The binder covers an exposed strand on its target, a stretch of helix beside that strand, and a few neighbouring loops. The target is a cyclic-phosphate processing receiver domain-containing protein from Paenibacillus alba, possibly just one domain of it, and the design is a 94-residue minibinder. All structures and changes in binding here come from computation, not experiment.

Target sequence: MKANIYLDDLRDCPEGFIVARTFEEAIQYFKRYTIEILSLDHDLGEDENGNELPNGYDFVKYFCENGLRASKIFLHTDNPVSAASTFKLLSKSVQL

Starting binder: SRLDELWQKLISLLEKFPNASPEEKKKIAKEIMKTWKEISKEAGGNVSMIIDPDGTVYLTKGDNFSAEEIEEEKKKGVGISKEMMSEIVDYAFQ

Structure prediction before any mutation:
């Protein structure tokens, strides 16, 4: 079963995607679906104490380390430096 | 517009990069990253990077595309090979 994931803690997902609000939700979708498009933001928010939750770079690291696959990756971020860093991580992975 | 001017600057820098010396590549790569950051600010933070299966990178103005819109929005962006994008990032962060 194919799906497109929109990993974002706040924004409404665009048409054609299912939203994952957390790192764990995204992992559960990868277990259930063949993911075609993974769209992710860098900033995934903070816990109740103001500590940053794992971000999009952390998810991509998990993604690569655990052999998850997506056909296309969309970095929907306002931070070019974090996008470049995430690209470098992906470019060294067999999933590309 | 200022956004259009920044996009033309970005394209020009990308065209110069492959034939530049290593020292010039470092300067150009840093200017590419600076220009992309300026585009992000001018666009209100609405920029994105699309990575295709072959590793080709597309930089686009916009970040909340529907799954249907992505292929069309890629065409409006600027494409960069996997190898060139990797080189740009390596030089920019030296």
């Amino acid at each position: 079963m194919k799906a497109n994931i929109y990993l974002d803690d706040l924004r409404d997902c665009p048409e054609g995607f299912i939203v994952a609000r957390t790192f764990e939700e995204a992992i559960q979708y990868f277990k259930r679906y063949t993911i075609e498009i993974l769209s992710l933001d860098h900033d995934l928010g903070e816990d109740e104490n103001g500590n940053e939750l794992p971000n999009g770079y952390d998810f991509v690291k998990y993604f690569c380390e655990n052999g998850l696959r997506a056909s296309k990756i969309f970095l929907h971020t306002d931070n070019p430096v974090s996008a470049a860093s995430t690209f470098k991580l992906l470019s060294k992975s067999v999933q590309l | 517009s200022r956004l259009d001017e920044l996009w033309q600057k970005l394209i020009s820098l990308l065209e110069k990069f492959p034939n530049a010396s290593p020292e010039e590549k470092k300067k150009i790569a840093k200017e590419i990253m600076k220009t992309w950051k300026e585009i992000s600010k001018e666009a209100g933070g609405n920029v994105s990077m699309i990575i295709d299966p072959d590793g080709t990178v597309y930089l686009t103005k916009g970040d909340n595309f529907s799954a249907e819109e992505i292929e069309e929005e890629k065409k409006k962006g600027v494409g960069i090979s996997k190898e060139m994008m990797s080189e740009i990032v390596d030089y920019a962060f030296q």

At the outset, the binder's first strand pairs with the target's, making backbone hydrogen bonds from Met49 and Ile51 to target Leu75 and Ile73. Its second and fourth helices meet the target helix around Pro80 to Ser91, while its third sits near target Glu15 and Lys72. Each round mutates the best design so far and is judged against it.

The first round, Gly45Ser + Ser66Met, is predicted to be neutral. Both are binder loop positions. Residue 45 goes from grazing target Thr77 and Asp78 to having no steady contact, and methionine leans on target Glu15 just as serine does. Binder Asn46 picks up contacts while others fade, and neither mutation is kept.

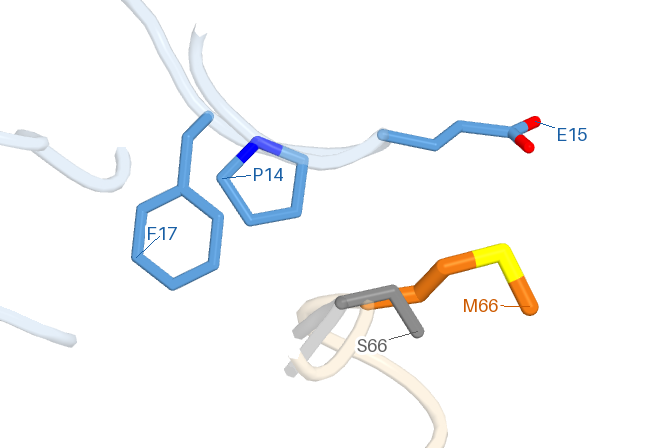
Ser66Met near target Pro14, Glu15 and Phe17, with the old side chain gray, the new one orange and the target blue. Dashes in these pictures mark polar contacts in a single prediction; the description keeps to bonds found in a majority of the models.

Pro53Ser, just past the binder's first strand, brings a predicted gain. Proline rests against target Ser71 but has no backbone NH to donate. Serine has one, and a backbone hydrogen bond to Ser71 appears, plausibly extending the strand pairing. This becomes the best design so far.

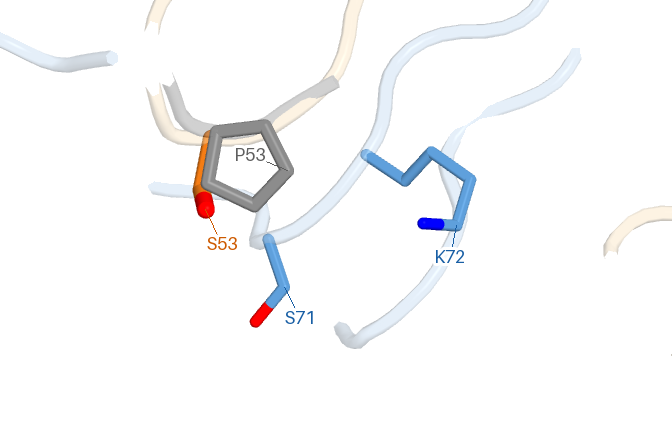
Pro53Ser beside target Ser71 and Lys72.

Met33Phe, in the second helix, leaves predicted binding about the same. The ring keeps methionine's contact with target Pro80 and also reaches Ala84. Either hydrophobic side chain seems to serve, and methionine stays.

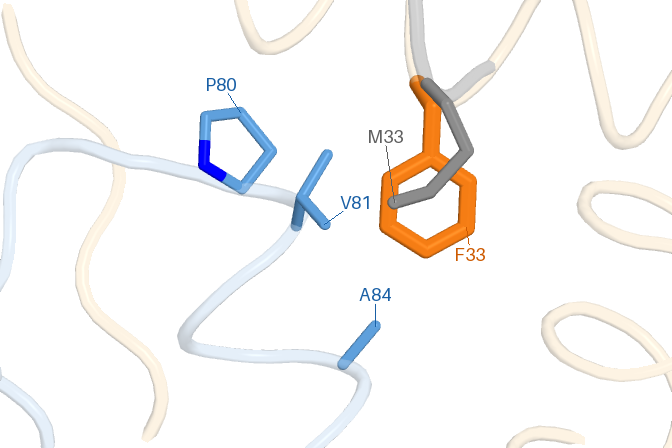
Met33Phe with target Pro80, Val81 and Ala84.

With Ile51His, predicted binding is far weaker. This strand residue still bonds to the backbone of target Ile73 and touches Phe87 and Leu96, and it even adds Leu90. The likely problem is that a polar ring now sits among greasy side chains, shedding water without finding hydrogen-bond partners.

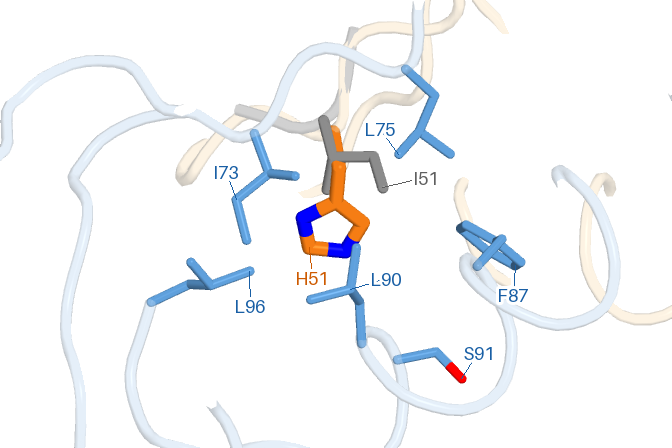
Ile51His among target Ile73, Leu75, Phe87, Leu90 and Leu96.

Met85Leu, in the fourth helix, is expected to hurt. Both side chains lie against target Phe87, though binder Lys82 loses touch with target Ser91. Flexible, unbranched methionine may simply fit the aromatic ring better.

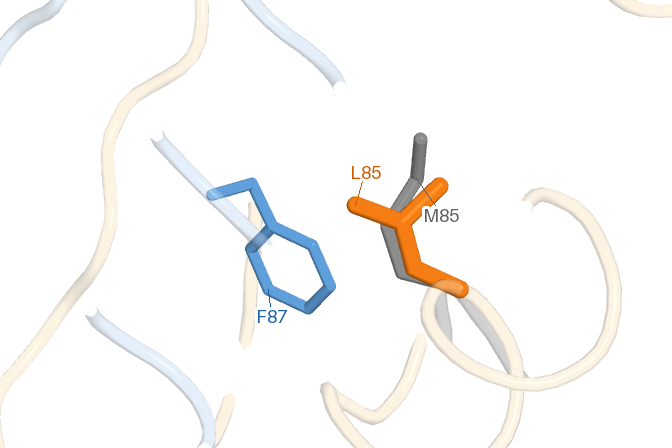
Met85Leu against target Phe87.

Ala67Lys, in the third helix, is a predicted loss. Alanine nestles against target Gly16 and Phe17 and makes a backbone hydrogen bond with Glu15. Lysine gives all that up for a salt bridge to target Glu36, apparently a poor trade for a close fit to the loop.

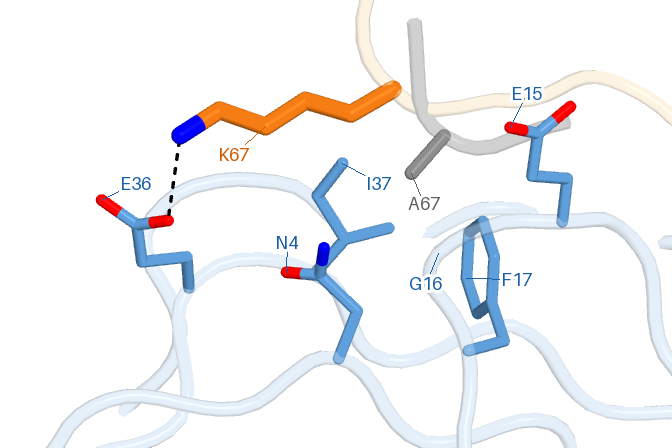
Ala67Lys with target Glu15, Gly16, Phe17 and Glu36.

Phe65His makes no appreciable difference to predicted binding. Either ring lies against target Phe74, suggesting that this binder loop position tolerates some polarity. Phenylalanine is retained.

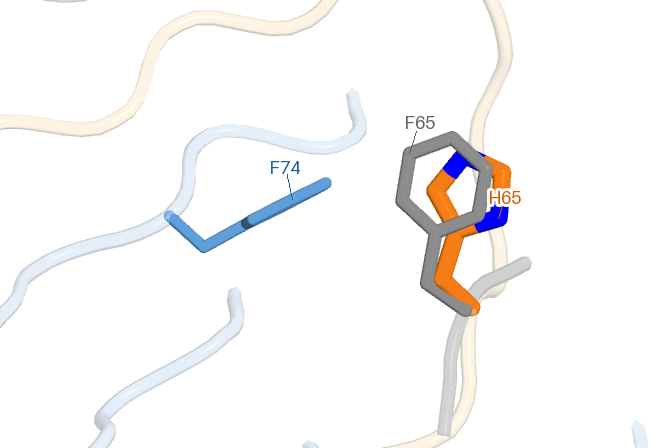
Phe65His next to target Phe74.

Asp63Glu is predicted to be deleterious. The salt bridge from this loop to target Arg11 survives, while binder Met49 shifts from target Phe87 to Ala83. The longer acid may nudge the binder out of position, but the contacts offer no firm explanation.

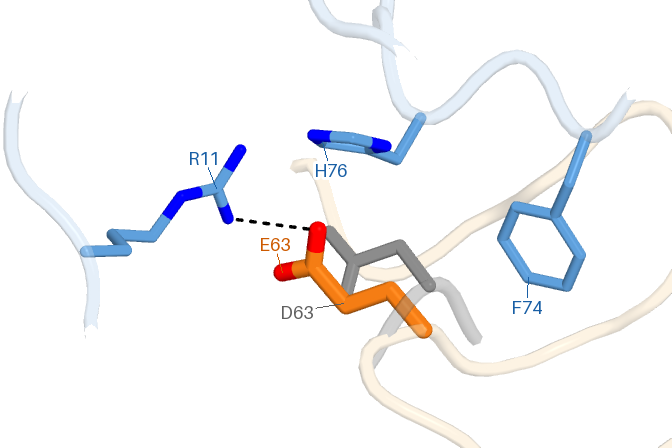
Asp63Glu with target Arg11, Phe74 and His76.

Val89Ala, in the fourth helix, comes out neutral in the prediction. The smaller side chain lets go of target Ala84 but keeps Lys88, and binder Phe93 gains target Ser85. Bulk seems dispensable here, though with no predicted advantage the mutation is dropped.

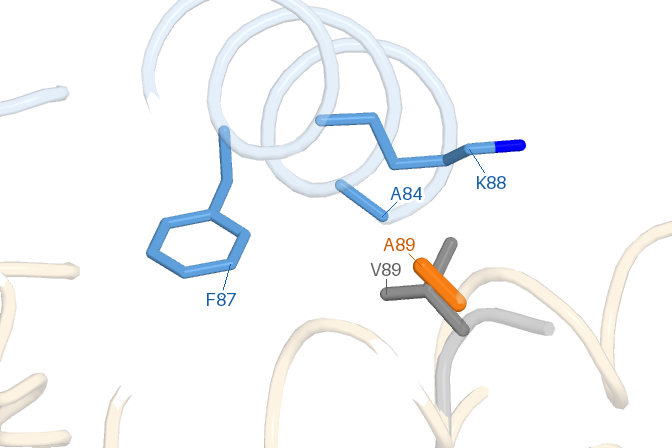
Val89Ala near target Ala84, Phe87 and Lys88.

Predicted binding weakens with Ser48Trp, on the first strand. Serine touches only target Phe74, whereas tryptophan also reaches Tyr6 and His76. However, binder Asp63 loses its salt bridge to target Arg11, and binder Phe65 and Ile70 part from target Phe74 and Phe17. The large ring probably crowds out its neighbours.

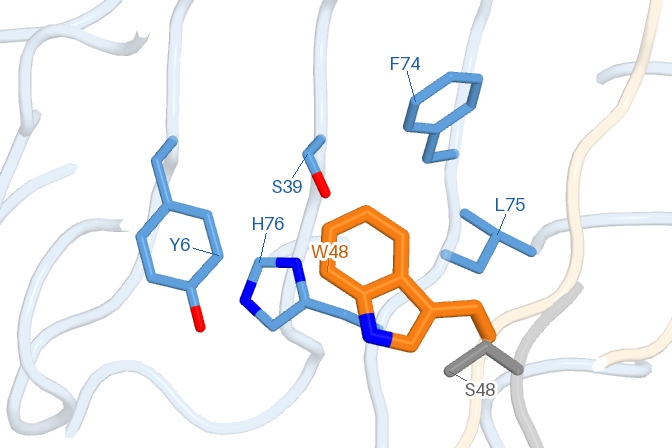
Ser48Trp among target Tyr6, Phe74 and His76.

Glu71Leu, in the third helix, is expected to hurt. A salt bridge to target Lys72 gives way to packing against Glu36, Ile37 and Lys72. A hydrophobic side chain is presumably a poorer partner for this charged patch.

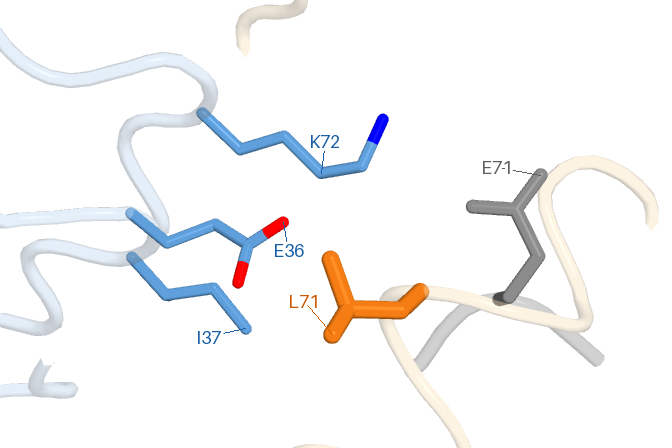
Glu71Leu facing target Glu36, Ile37 and Lys72.

Met49Val + Ala67Tyr produces a large predicted loss. Valine keeps its backbone bond and packing with target Leu75 but no longer reaches Phe87. Tyrosine holds on to target Glu15 and Gly16, leaves Phe17, and adds Asn4, Ile37 and a hydrogen bond to Glu36. The binder's second helix also loses contacts with target Pro80 and Ala83. Either mutation, or both, could be responsible.

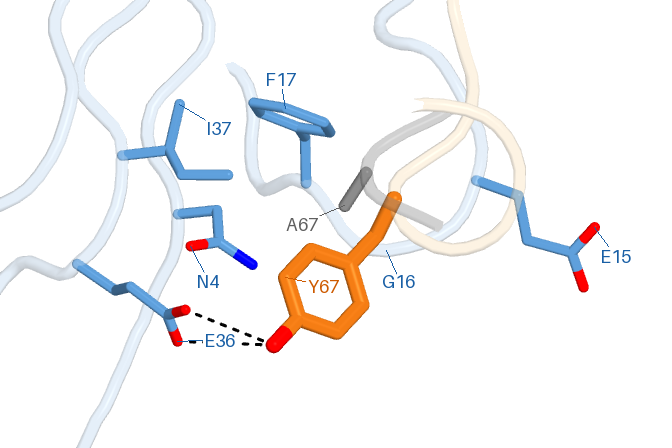
Ala67Tyr with target Asn4, Glu15, Gly16, Phe17, Glu36 and Ile37.

Thr60Val, on the second strand, is predicted to be beneficial. Neither residue steadily touches the target, so the effect is probably indirect: swapping a hydroxyl for a methyl may settle the binder's own packing. Binder Lys82 and Ser86 now meet target Phe87 and binder Asn46 meets target Asp78, although Met33 leaves target Pro80. Valine joins Ser53 in the best design so far.

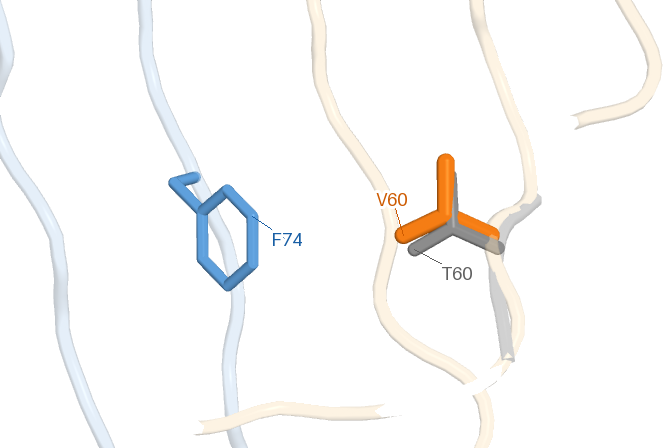
Thr60Val, with target Phe74 shown.

Ser48Leu + Met85Tyr is expected to hurt badly. Leucine adds target His76 to serine's contact with Phe74, and tyrosine stays on target Phe87. As with tryptophan at 48, binder Phe65 and Ile70 lose target Phe74 and Phe17, and this time binder Ile50 also loses target Lys72. The echo suggests crowding at 48, but tyrosine's share cannot be separated.

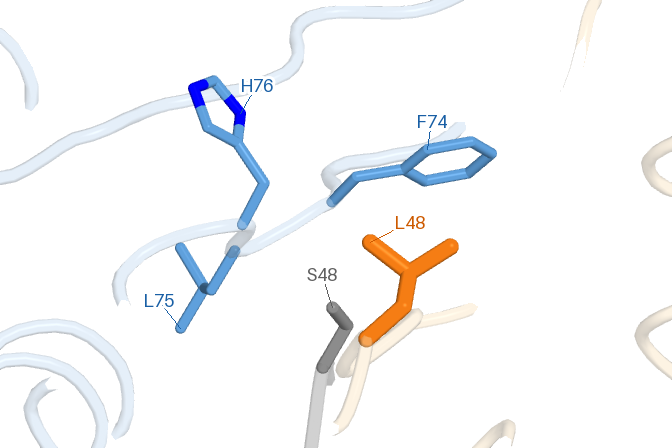
Ser48Leu beside target Phe74, Leu75 and His76.

Asp52Glu, on the first strand, has a neutral predicted effect. Both acids form a salt bridge with target Lys72, so length seems to matter little, even though binder Lys82 and Ser86 slip off target Phe87. The design stays as it is.

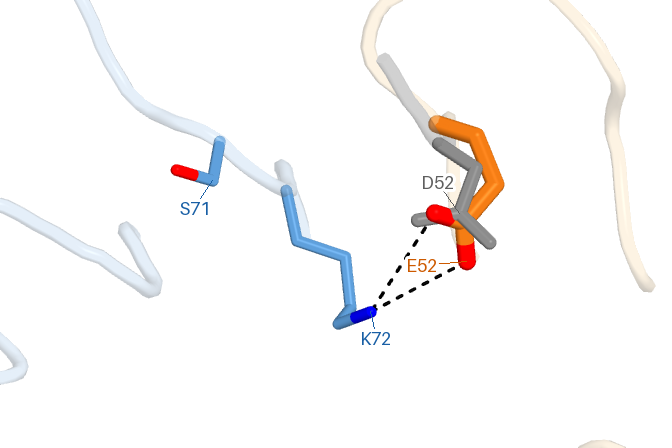
Asp52Glu near target Ser71 and Lys72.

For Asn64Leu + Lys82Tyr, predicted binding is weaker. Loop residue 64 only brushes the target around Tyr6 and Pro14 in either form. In the fourth helix, tyrosine keeps lysine's contact with target Phe87 but loses Ser91, and binder Ile70 comes away from target Lys72. The loss cannot be pinned on either mutation.

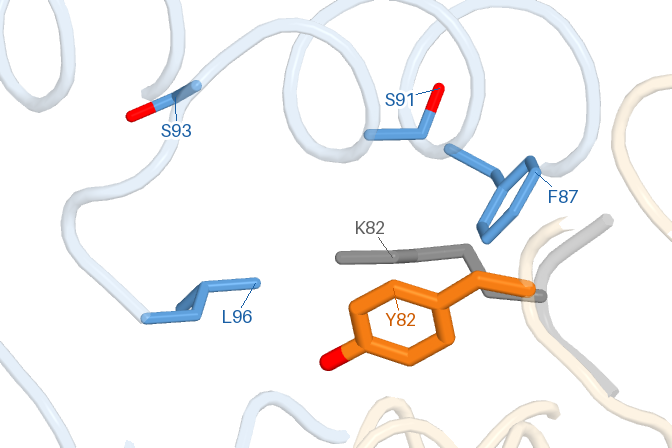
Lys82Tyr with target Phe87, Ser91 and Leu96.

Asp52Glu + Ile80Met is expected to help. Glutamate keeps the salt bridge to target Lys72 and now packs against it too. Binder residue 80, on the third strand, has no steady target contact before or after. Since Asp52Glu alone is predicted to be neutral on the same background, the gain appears to need Met80, by itself or in combination, perhaps through packing within the binder. Both mutations are carried forward.

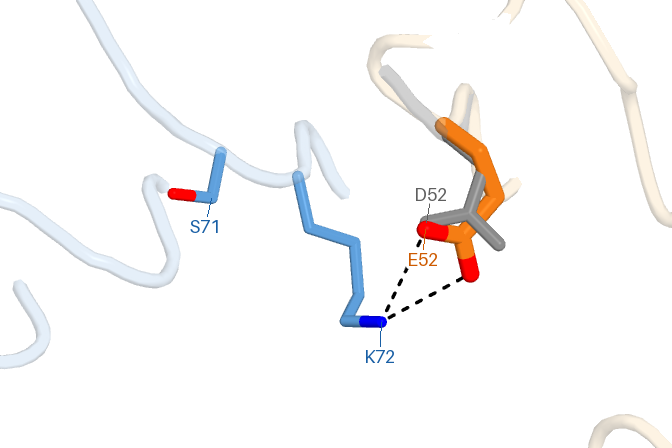
Asp52Glu, from the double mutation, beside target Ser71 and Lys72.

Trp36Val, in the second helix, gives a predicted loss. Tryptophan spans target Pro80 and Ala83, while valine reaches only Pro80. Binder Lys37 also loses target Pro80, and binder Asn46 loses its hydrogen bond to the backbone of target His76. The broad ring probably fills space that valine leaves empty.

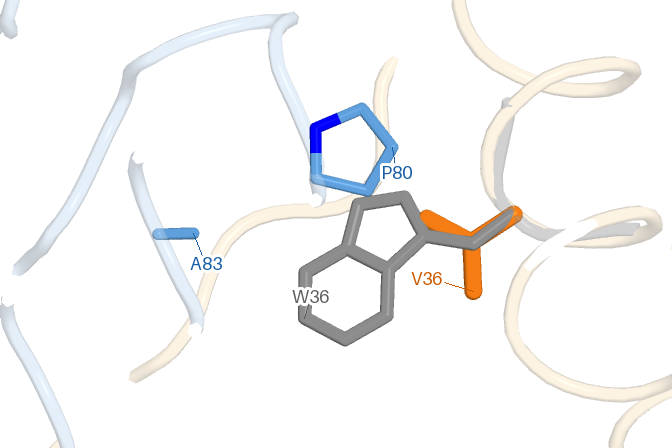
Trp36Val against target Pro80 and Ala83.

The best design overall carries Asp52Glu + Pro53Ser + Thr60Val + Ile80Met. Its predicted binding is far stronger than the starting design's, and its interface is modelled with confidence.

Final binder: SRLDELWQKLISLLEKFPNASPEEKKKIAKEIMKTWKEISKEAGGNVSMIIESDGTVYLVKGDNFSAEEIEEEKKKGVGMSKEMMSEIVDYAFQ

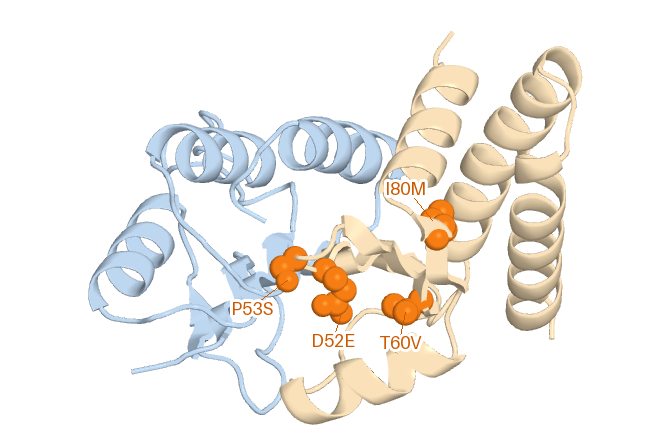
The final complex, with the target pale blue, the binder pale orange and the side chains that differ from the start as orange spheres.

For this target, the predictions favor a binder strand that pairs with target Leu75, Ile73 and Ser71 through positions 49, 51 and 53, with serine preferred to proline at 53. They favor hydrophobic cover for the target helix: Ile51 and Met85, alongside Met49, around target Phe87, and a broad Trp36 over target Pro80 and Ala83. Acids suit the target's basic residues, with Glu71 and either acid at 52 facing Lys72, and the shorter Asp63 facing Arg11. Small residues fare best at 48 and 67, while 33, 65 and 89 tolerate the substitutions tried. Away from the interface, valine at 60 and probably methionine at 80 are worth keeping.

The predictions argue against a polar ring at 51, leucine at 85 or 71, a small side chain at 36, and added bulk at 48 or 67, even when a substitution touches more of the target.